Engineer: The target is the YcgL domain-containing protein BFC18_11355 from Alteromonadaceae.

Target sequence: MLCAVYKTRRKEGMYLYVPGKNAFDDVPEILMQKFGTPELVMLIPLDKRPQLAGVSKADLEAALKDKGFYLQMPPKEEDMLATHRVEQGLTPDVDNKR

Starting minibinder: SREERELKATVRFFIKVYKEVKDDAELREMFFKYMGMFLKKPIEENPKVRDLAMEFYKLLIRLAKGDPKAVKEFEKLINQ

Computed backbone of the complex, before any changes:
């Protein structure tokens, strides 16, 4: 299975994976609006690897087959939007920039 | 700058991919093709990040030659 990876200038570290170059037909319009203009990063086959960019092959293949895309969010980052989101789990967003 | 942060973020993504493909010769060649194409654009077209993109490109050459320190040098430059 071929995977195309796209990035956006809107948010560093956010990547959109689709099952081929320009294969955006199954991506919800709301998501495309929030993602912004996609810029191709690379094309790479998935069939030879256990993971891609830290995303397991199984999760990525399932998302591409079931939904037609996979959205990878950046690591947690500290900004004004992150401060009003309540993190589920262990700690609030405090001085964890290091 | 914003352009430098965008460049660094994408280079960080490529380095993650490198660690996953380095043992397969065909995938490694695809990696160098795409990362090289990505870096050539700002080198040629964007003077605001040209010097940084050139430093990354020099590191890419060292990585392609098998330099074991190149990945750490990428990470150091990303975090500057």
């Amino acid at each position: 299975m071929l995977c195309a990876v796209y990035k956006t200038r809107r948010k560093e570290g956010m990547y959109l994976y689709v099952p081929g170059k320009n294969a955006f037909d199954d991506v919800p319009e709301i998501l495309m609006q929030k993602f912004g203009t996609p810029e191709l990063v690379m094309l790479i086959p998935l069939d030879k690897r256990p993971q891609l960019a830290g995303v397991s092959k199984a999760d990525l293949e399932a998302a591409l087959k079931d939904k037609g895309f996979y959205l990878q969010m950046p690591p947690k980052e500290e900004d004004m939007l992150a401060t009003h989101r309540v993190e589920q789990g262990l700690t609030p967003d405090v001085d964890n920039k290091r | 700058s914003r352009e430098e942060r965008e460049l660094k973020a994408t280079v960080r993504f490529f380095i993650k991919v490198y660690k996953e493909v380095k043992d397969d010769a065909e995938l490694r060649e695809m990696f160098f093709k795409y990362m090289g194409m990505f870096l050539k654009k700002p080198i040629e077209e964007n003077p605001k990040v040209r010097d940084l993109a050139m430093e990354f490109y020099k590191l890419l050459i060292r990585l392609a030659k098998g330099d074991p320190k190149a990945v750490k040098e990428f990470e150091k430059l990303i975090n500057q």

Analyst: All structures and outcomes here are computed predictions, with none confirmed by experiment.

Engineer: The first design puts isoleucine in place of Phe14 on binder helix 1 and tyrosine in place of Leu27 on helix 2. Phe14 rests on target Val41, and Leu27 on target Ile44 and Pro45. Does this improve complementarity?

Analyst: No, predicted binding worsens, and the starting design remains the template. No reliable pose emerges. Either change might spoil a close hydrophobic fit.

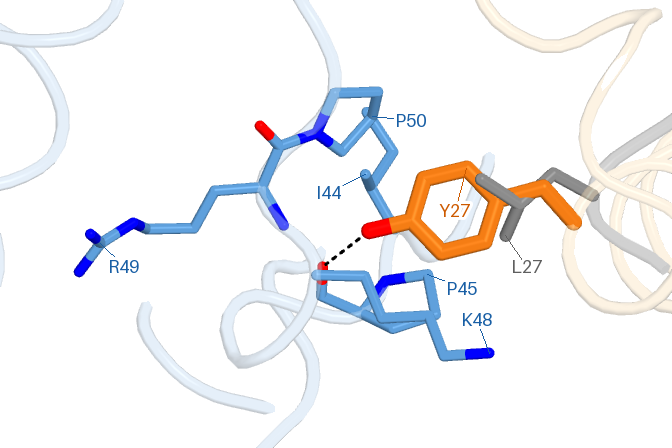
Tyrosine (orange) in place of binder Leu27 (gray), with target residues including Ile44 and Pro45 in blue. In every panel, a dashed line is a polar contact in that particular model; the description keeps to bonds found in a majority of the models.

Engineer: Take glutamate in place of both Met54, on binder helix 3, and Pro68, in a loop. Neither has a consistent target contact. What happens to the interaction?

Analyst: Nothing notable; the modelled interaction holds, and the template stays. The glutamates also make no lasting contact, which probably explains it.

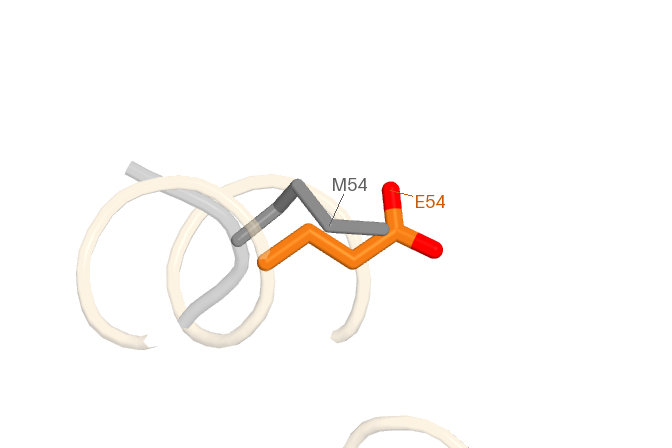
Glutamate in place of binder Met54, with no target residue near enough to draw.

Engineer: On helix 1, binder Arg2 hydrogen-bonds to the backbone of target Arg9, near its like charge, while binder Val17 sits against target Met42 and Leu52. Do glutamine in place of Arg2 and lysine in place of Val17 make a better binder?

Analyst: No, a far worse one by prediction, with no dependable pose. Burying lysine's charge in a hydrophobic patch is a plausible cause, but the changes are not separated.

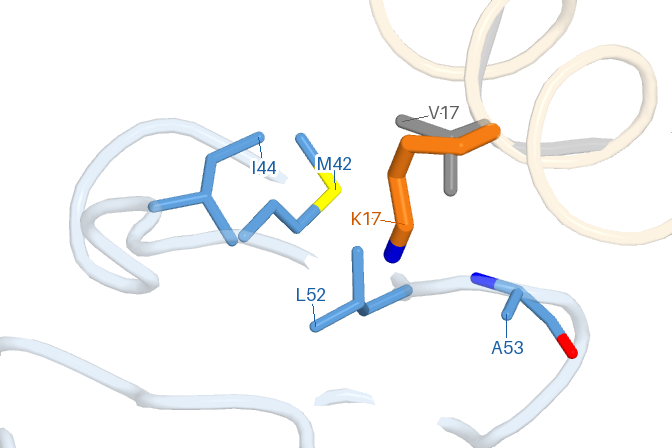
Lysine in place of binder Val17, overlaid on the template's pose beside target Met42, Ile44, Leu52 and Ala53.

Engineer: Binder Lys16, on helix 1, leans on target Ala53. Would you expect arginine in its place to destabilise the complex?

Analyst: No, predicted stability stays about the same, so the template keeps lysine. Arginine retains the contact and adds a hydrogen bond to the Ala53 backbone, perhaps worth little where water competes.

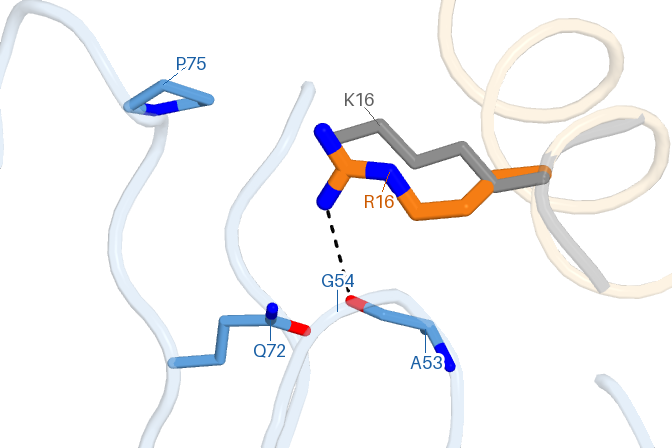
Arginine in place of binder Lys16 near target Ala53 and Gly54, with the old binder laid onto the new pose.

Engineer: Evaluate the effect on affinity of isoleucine in place of Met30, a helix 2 residue that touches target Pro45.

Analyst: Predicted affinity increases, and this design becomes the template. Binder Ile30 reaches target Ile44 as well as Pro45. Its branched, less flexible side chain probably fits this nonpolar surface more snugly.

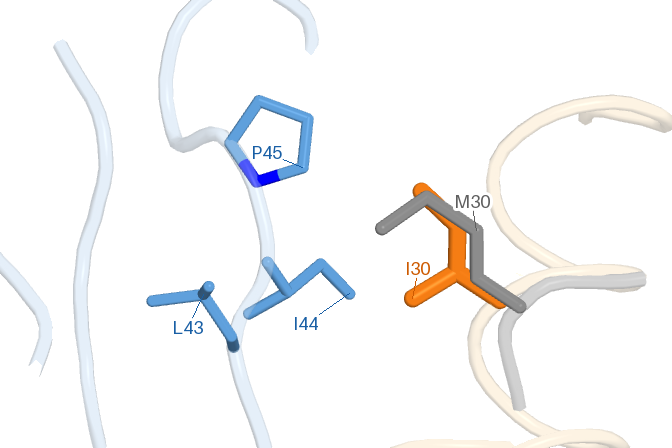
Isoleucine in place of binder Met30, beside target Leu43, Ile44 and Pro45.

Engineer: Binder Glu26, on helix 2, forms a salt bridge with target Lys48. Does isoleucine in its place improve complementarity?

Analyst: No, computed binding worsens greatly. Isoleucine finds no stable partner, binder Glu20 loses its hydrogen bond to target Gln51, and binder Ile30 leaves target Ile44. Binder Glu6 gains a salt bridge to target Arg9, and binder Leu27 meets target Arg49, but these apparently cannot compensate. The lost charge pair may help position helix 2.

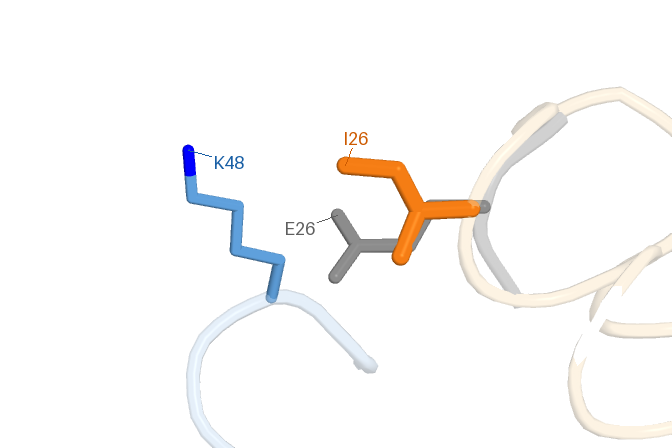
Isoleucine in place of binder Glu26, beside target Lys48.

Engineer: Binder Tyr34, on helix 2, lies against target Met42 and Leu43. Say what valine in its place does to the interaction.

Analyst: It loosens the predicted interaction sharply, leaving no trustworthy pose. Valine is probably too short to cover the strand as the ring does.

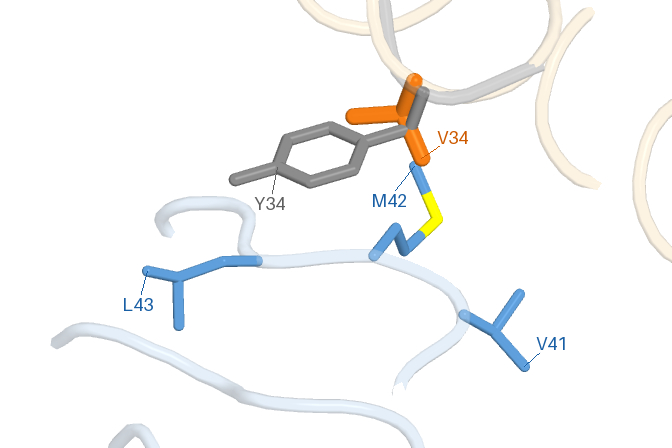
Valine in place of binder Tyr34, overlaid on the template's pose near target Val41, Met42 and Leu43.

Engineer: Binder Glu20, on helix 1, nestles against target Gln51, Leu52 and Ala53, hydrogen-bonding to Gln51 and the backbone of Ala53 and Gly54. Does arginine in its place make a better binder?

Analyst: No, the prediction is much worse, and the binder's placement becomes uncertain. A carboxylate can accept hydrogen bonds from backbone amides, whereas arginine is a bulky donor, so it likely mismatches this loop.

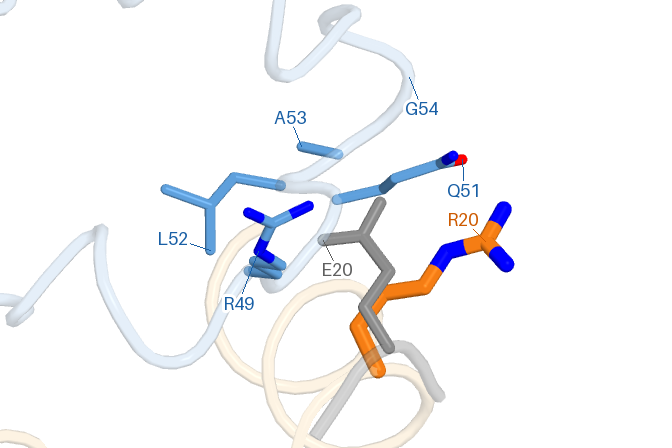
Arginine in place of binder Glu20, with target Arg49, Gln51, Leu52, Ala53 and Gly54.

Engineer: Binder Ala9, on helix 1, touches target Glu12, and its backbone hydrogen-bonds to target Tyr15. Would lysine in place of Ala9 destabilise the complex?

Analyst: Yes, the complex is expected to be strongly destabilised. Lysine still touches Glu12 but forms no salt bridge, and the Tyr15 bond disappears. A long side chain may prevent the helix from approaching closely.

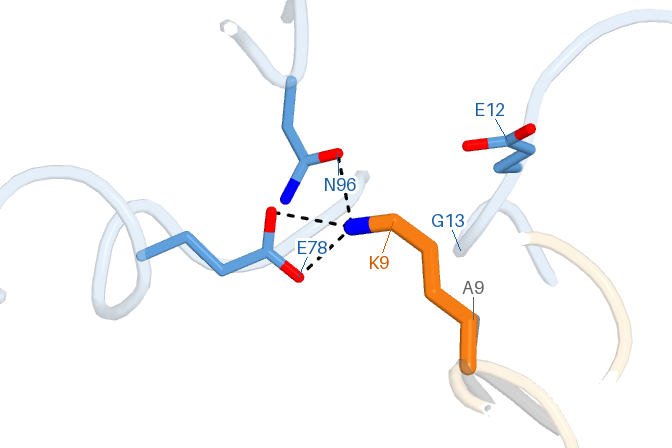
Lysine in place of binder Ala9, with target residues including Glu12 and Gly13.

Engineer: Evaluate tryptophan in place of Phe14, the helix 1 ring resting on target Val41.

Analyst: Predicted affinity decreases steeply, and no convincing pose remains. Aromatic character alone seems insufficient; the site may need phenylalanine's size and shape.

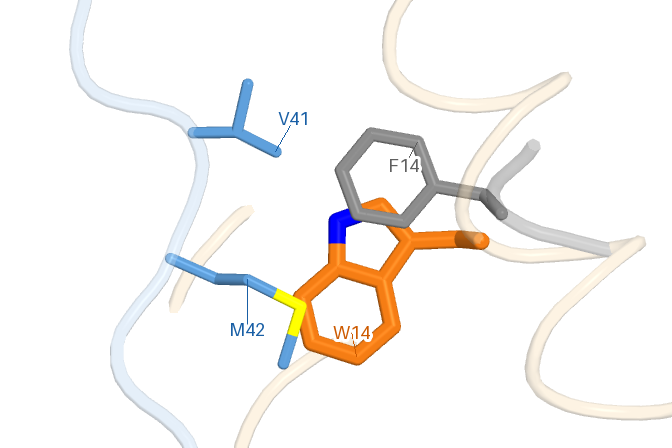
Tryptophan in place of binder Phe14, beside target Val41 and Met42.

Engineer: Back at binder Ala9, with its contacts to target Glu12 and Tyr15, does leucine in its place improve complementarity?

Analyst: No, modelled binding worsens, though less than with lysine. Leucine keeps the Glu12 contact and loses the Tyr15 bond, while binder Arg2 gains a salt bridge to target Glu12. Even uncharged bulk seems unwelcome here.

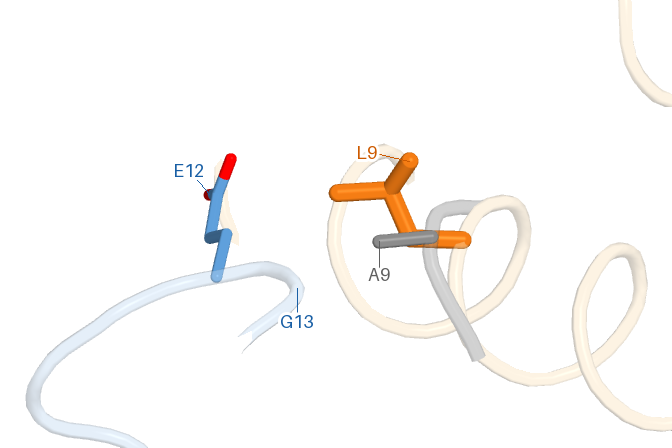
Leucine in place of binder Ala9, beside target Glu12 and Gly13.

Engineer: Now combine leucine in place of Ala9 with alanine in place of Phe13, whose ring on helix 1 contacts target Val5, Tyr15, Val41, Met42 and Ala53. What does that do to the interaction?

Analyst: The predicted interaction loosens greatly, without a reliable pose. The drop exceeds that for leucine alone, suggesting that removing the ring empties an important hydrophobic pocket.

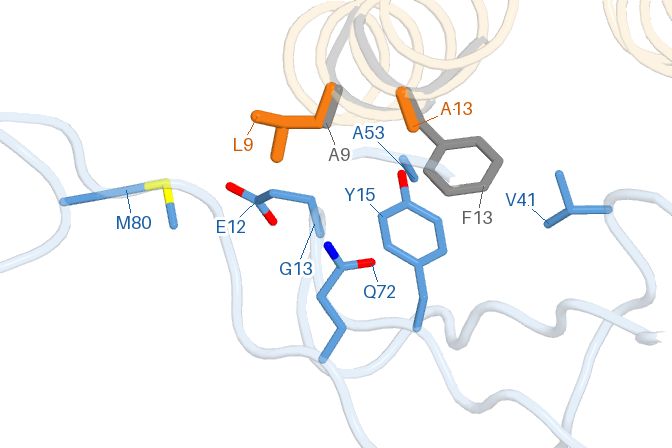
Alanine in place of binder Phe13 and leucine in place of Ala9, overlaid on the template's pose near target Glu12, Tyr15, Val41 and Ala53.

Engineer: Binder Arg5, on helix 1, forms a salt bridge with target Glu12, and binder Tyr34 covers target Met42 and Leu43. Do glutamate in place of Arg5 and phenylalanine in place of Tyr34 make a better binder?

Analyst: No, a far worse one is predicted, with its position unresolved. Glutamate may repel Glu12, and the missing tyrosine hydroxyl may also matter. Neither can be singled out.

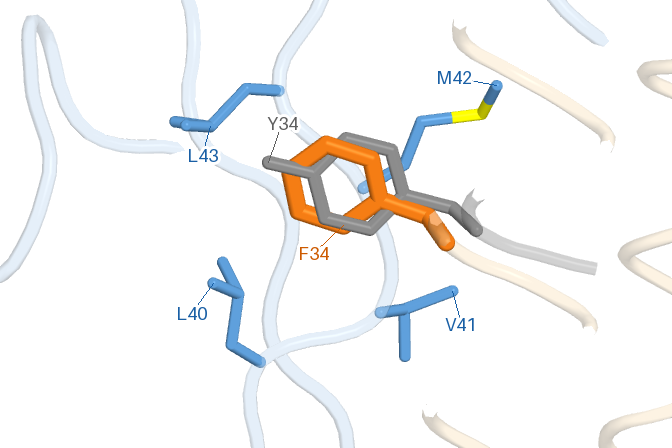
Phenylalanine in place of binder Tyr34, beside target Leu40, Val41, Met42 and Leu43.

Engineer: Consider valine in place of binder Ala9, next to target Glu12 and Tyr15, with arginine in place of binder Phe13 in its hydrophobic pocket. Would you expect destabilisation?

Analyst: Yes, severe destabilisation is predicted, and no pose is dependable. Arginine would bring charge into a nonpolar site, and valine could crowd the helix's approach, but their shares are unknown.

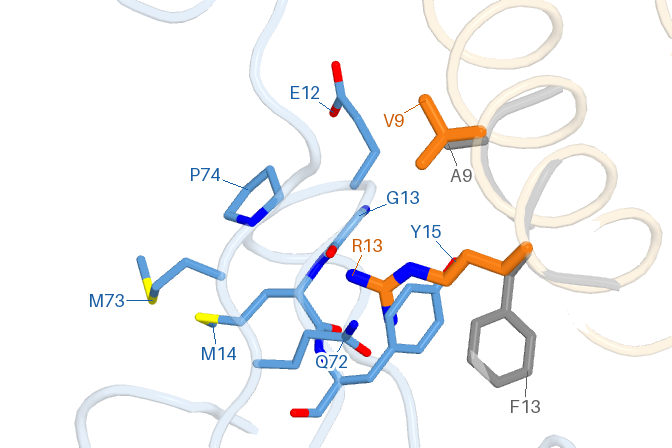
Arginine in place of binder Phe13 and valine in place of Ala9, overlaid on the template's pose near target Glu12, Gly13 and Tyr15.

Engineer: Evaluate valine in place of Phe31, a helix 2 residue that only grazes target Met42.

Analyst: Computed affinity increases, making this the template. Valine has no persistent target contact. Binder Glu6 gains a salt bridge to target Arg9, binder Arg2 comes near that same positive charge, and binder Ala9 loses its bond to target Tyr15. These contacts don't clearly explain the gain, though they suggest the Tyr15 bond is dispensable.

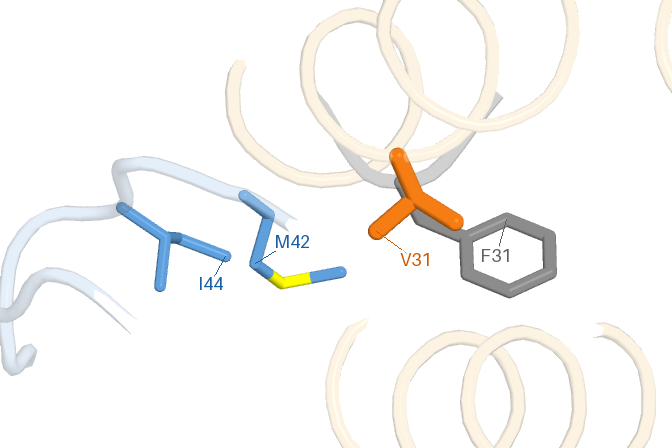
Valine in place of binder Phe31, near target Met42 and Ile44.

Engineer: On helix 1, take leucine in place of Glu6, which pairs with target Arg9, and arginine in place of Lys16, which touches target Ala53. Does complementarity improve?

Analyst: Yes, predicted binding improves, and both changes enter the template. Leu6 lies against target Arg9 and Glu12, while Arg16 keeps the Ala53 contact and bonds to its backbone. Binder Glu3 now pairs with target Arg9, binder Ala9 regains its bond to target Tyr15, and binder Phe38 meets target Lys7. Arg16 alone makes little difference on the starting template, hinting that leucine helps by covering the nonpolar stems of charged side chains, but no design isolates it.

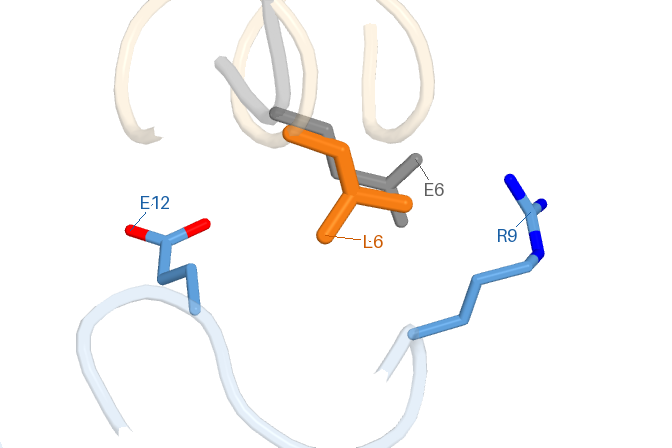
Leucine in place of binder Glu6, beside target Arg9 and Glu12.

Engineer: Which design is best overall?

Analyst: This last template, carrying Leu6, Arg16, Ile30 and Val31. It is predicted to bind far better than the start, with a confidently modelled interface.

Its sequence: SREERLLKATVRFFIRVYKEVKDDAELREIVFKYMGMFLKKPIEENPKVRDLAMEFYKLLIRLAKGDPKAVKEFEKLINQ

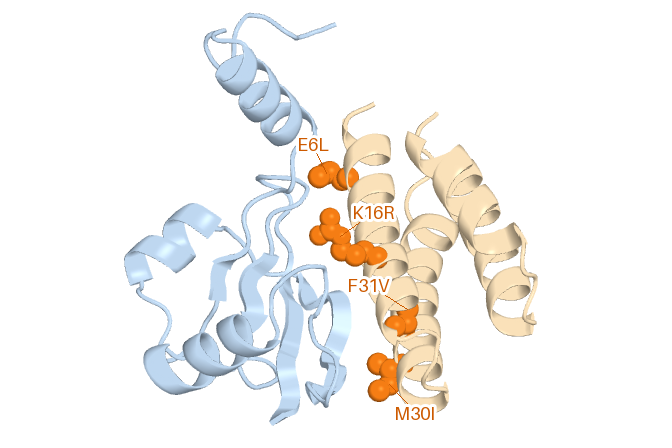
The final complex, with the target pale blue, the binder pale orange and side chains that differ from the start as orange spheres.

Engineer: What does this target want from a binder?

Analyst: The predictions favor closely fitted hydrophobic side chains over the target strand from Val41 to Pro45: binder Phe13, Phe14 and Val17 on helix 1, and Leu27, Ile30 and Tyr34 on helix 2. Around them, they favor binder Glu20 for the target loop from Gln51 to Gly54, and a small alanine at binder position 9.

The best design also sets binder Glu3, Arg5 and Leu6 against target Arg9 and Glu12, and binder Arg16 against target Ala53. Valine is favored over phenylalanine at binder position 31, and glutamate over isoleucine at 26, although neither makes a steady contact in the final model.

The predictions argue against enlarging binder Ala9 or Phe14, shrinking Tyr34 to valine, or reversing the charge of Glu20. Less certainly, because the evidence comes from paired changes, they also discourage removing the Phe13 ring, placing positive charge at binder positions 13 or 17, or making position 5 acidic.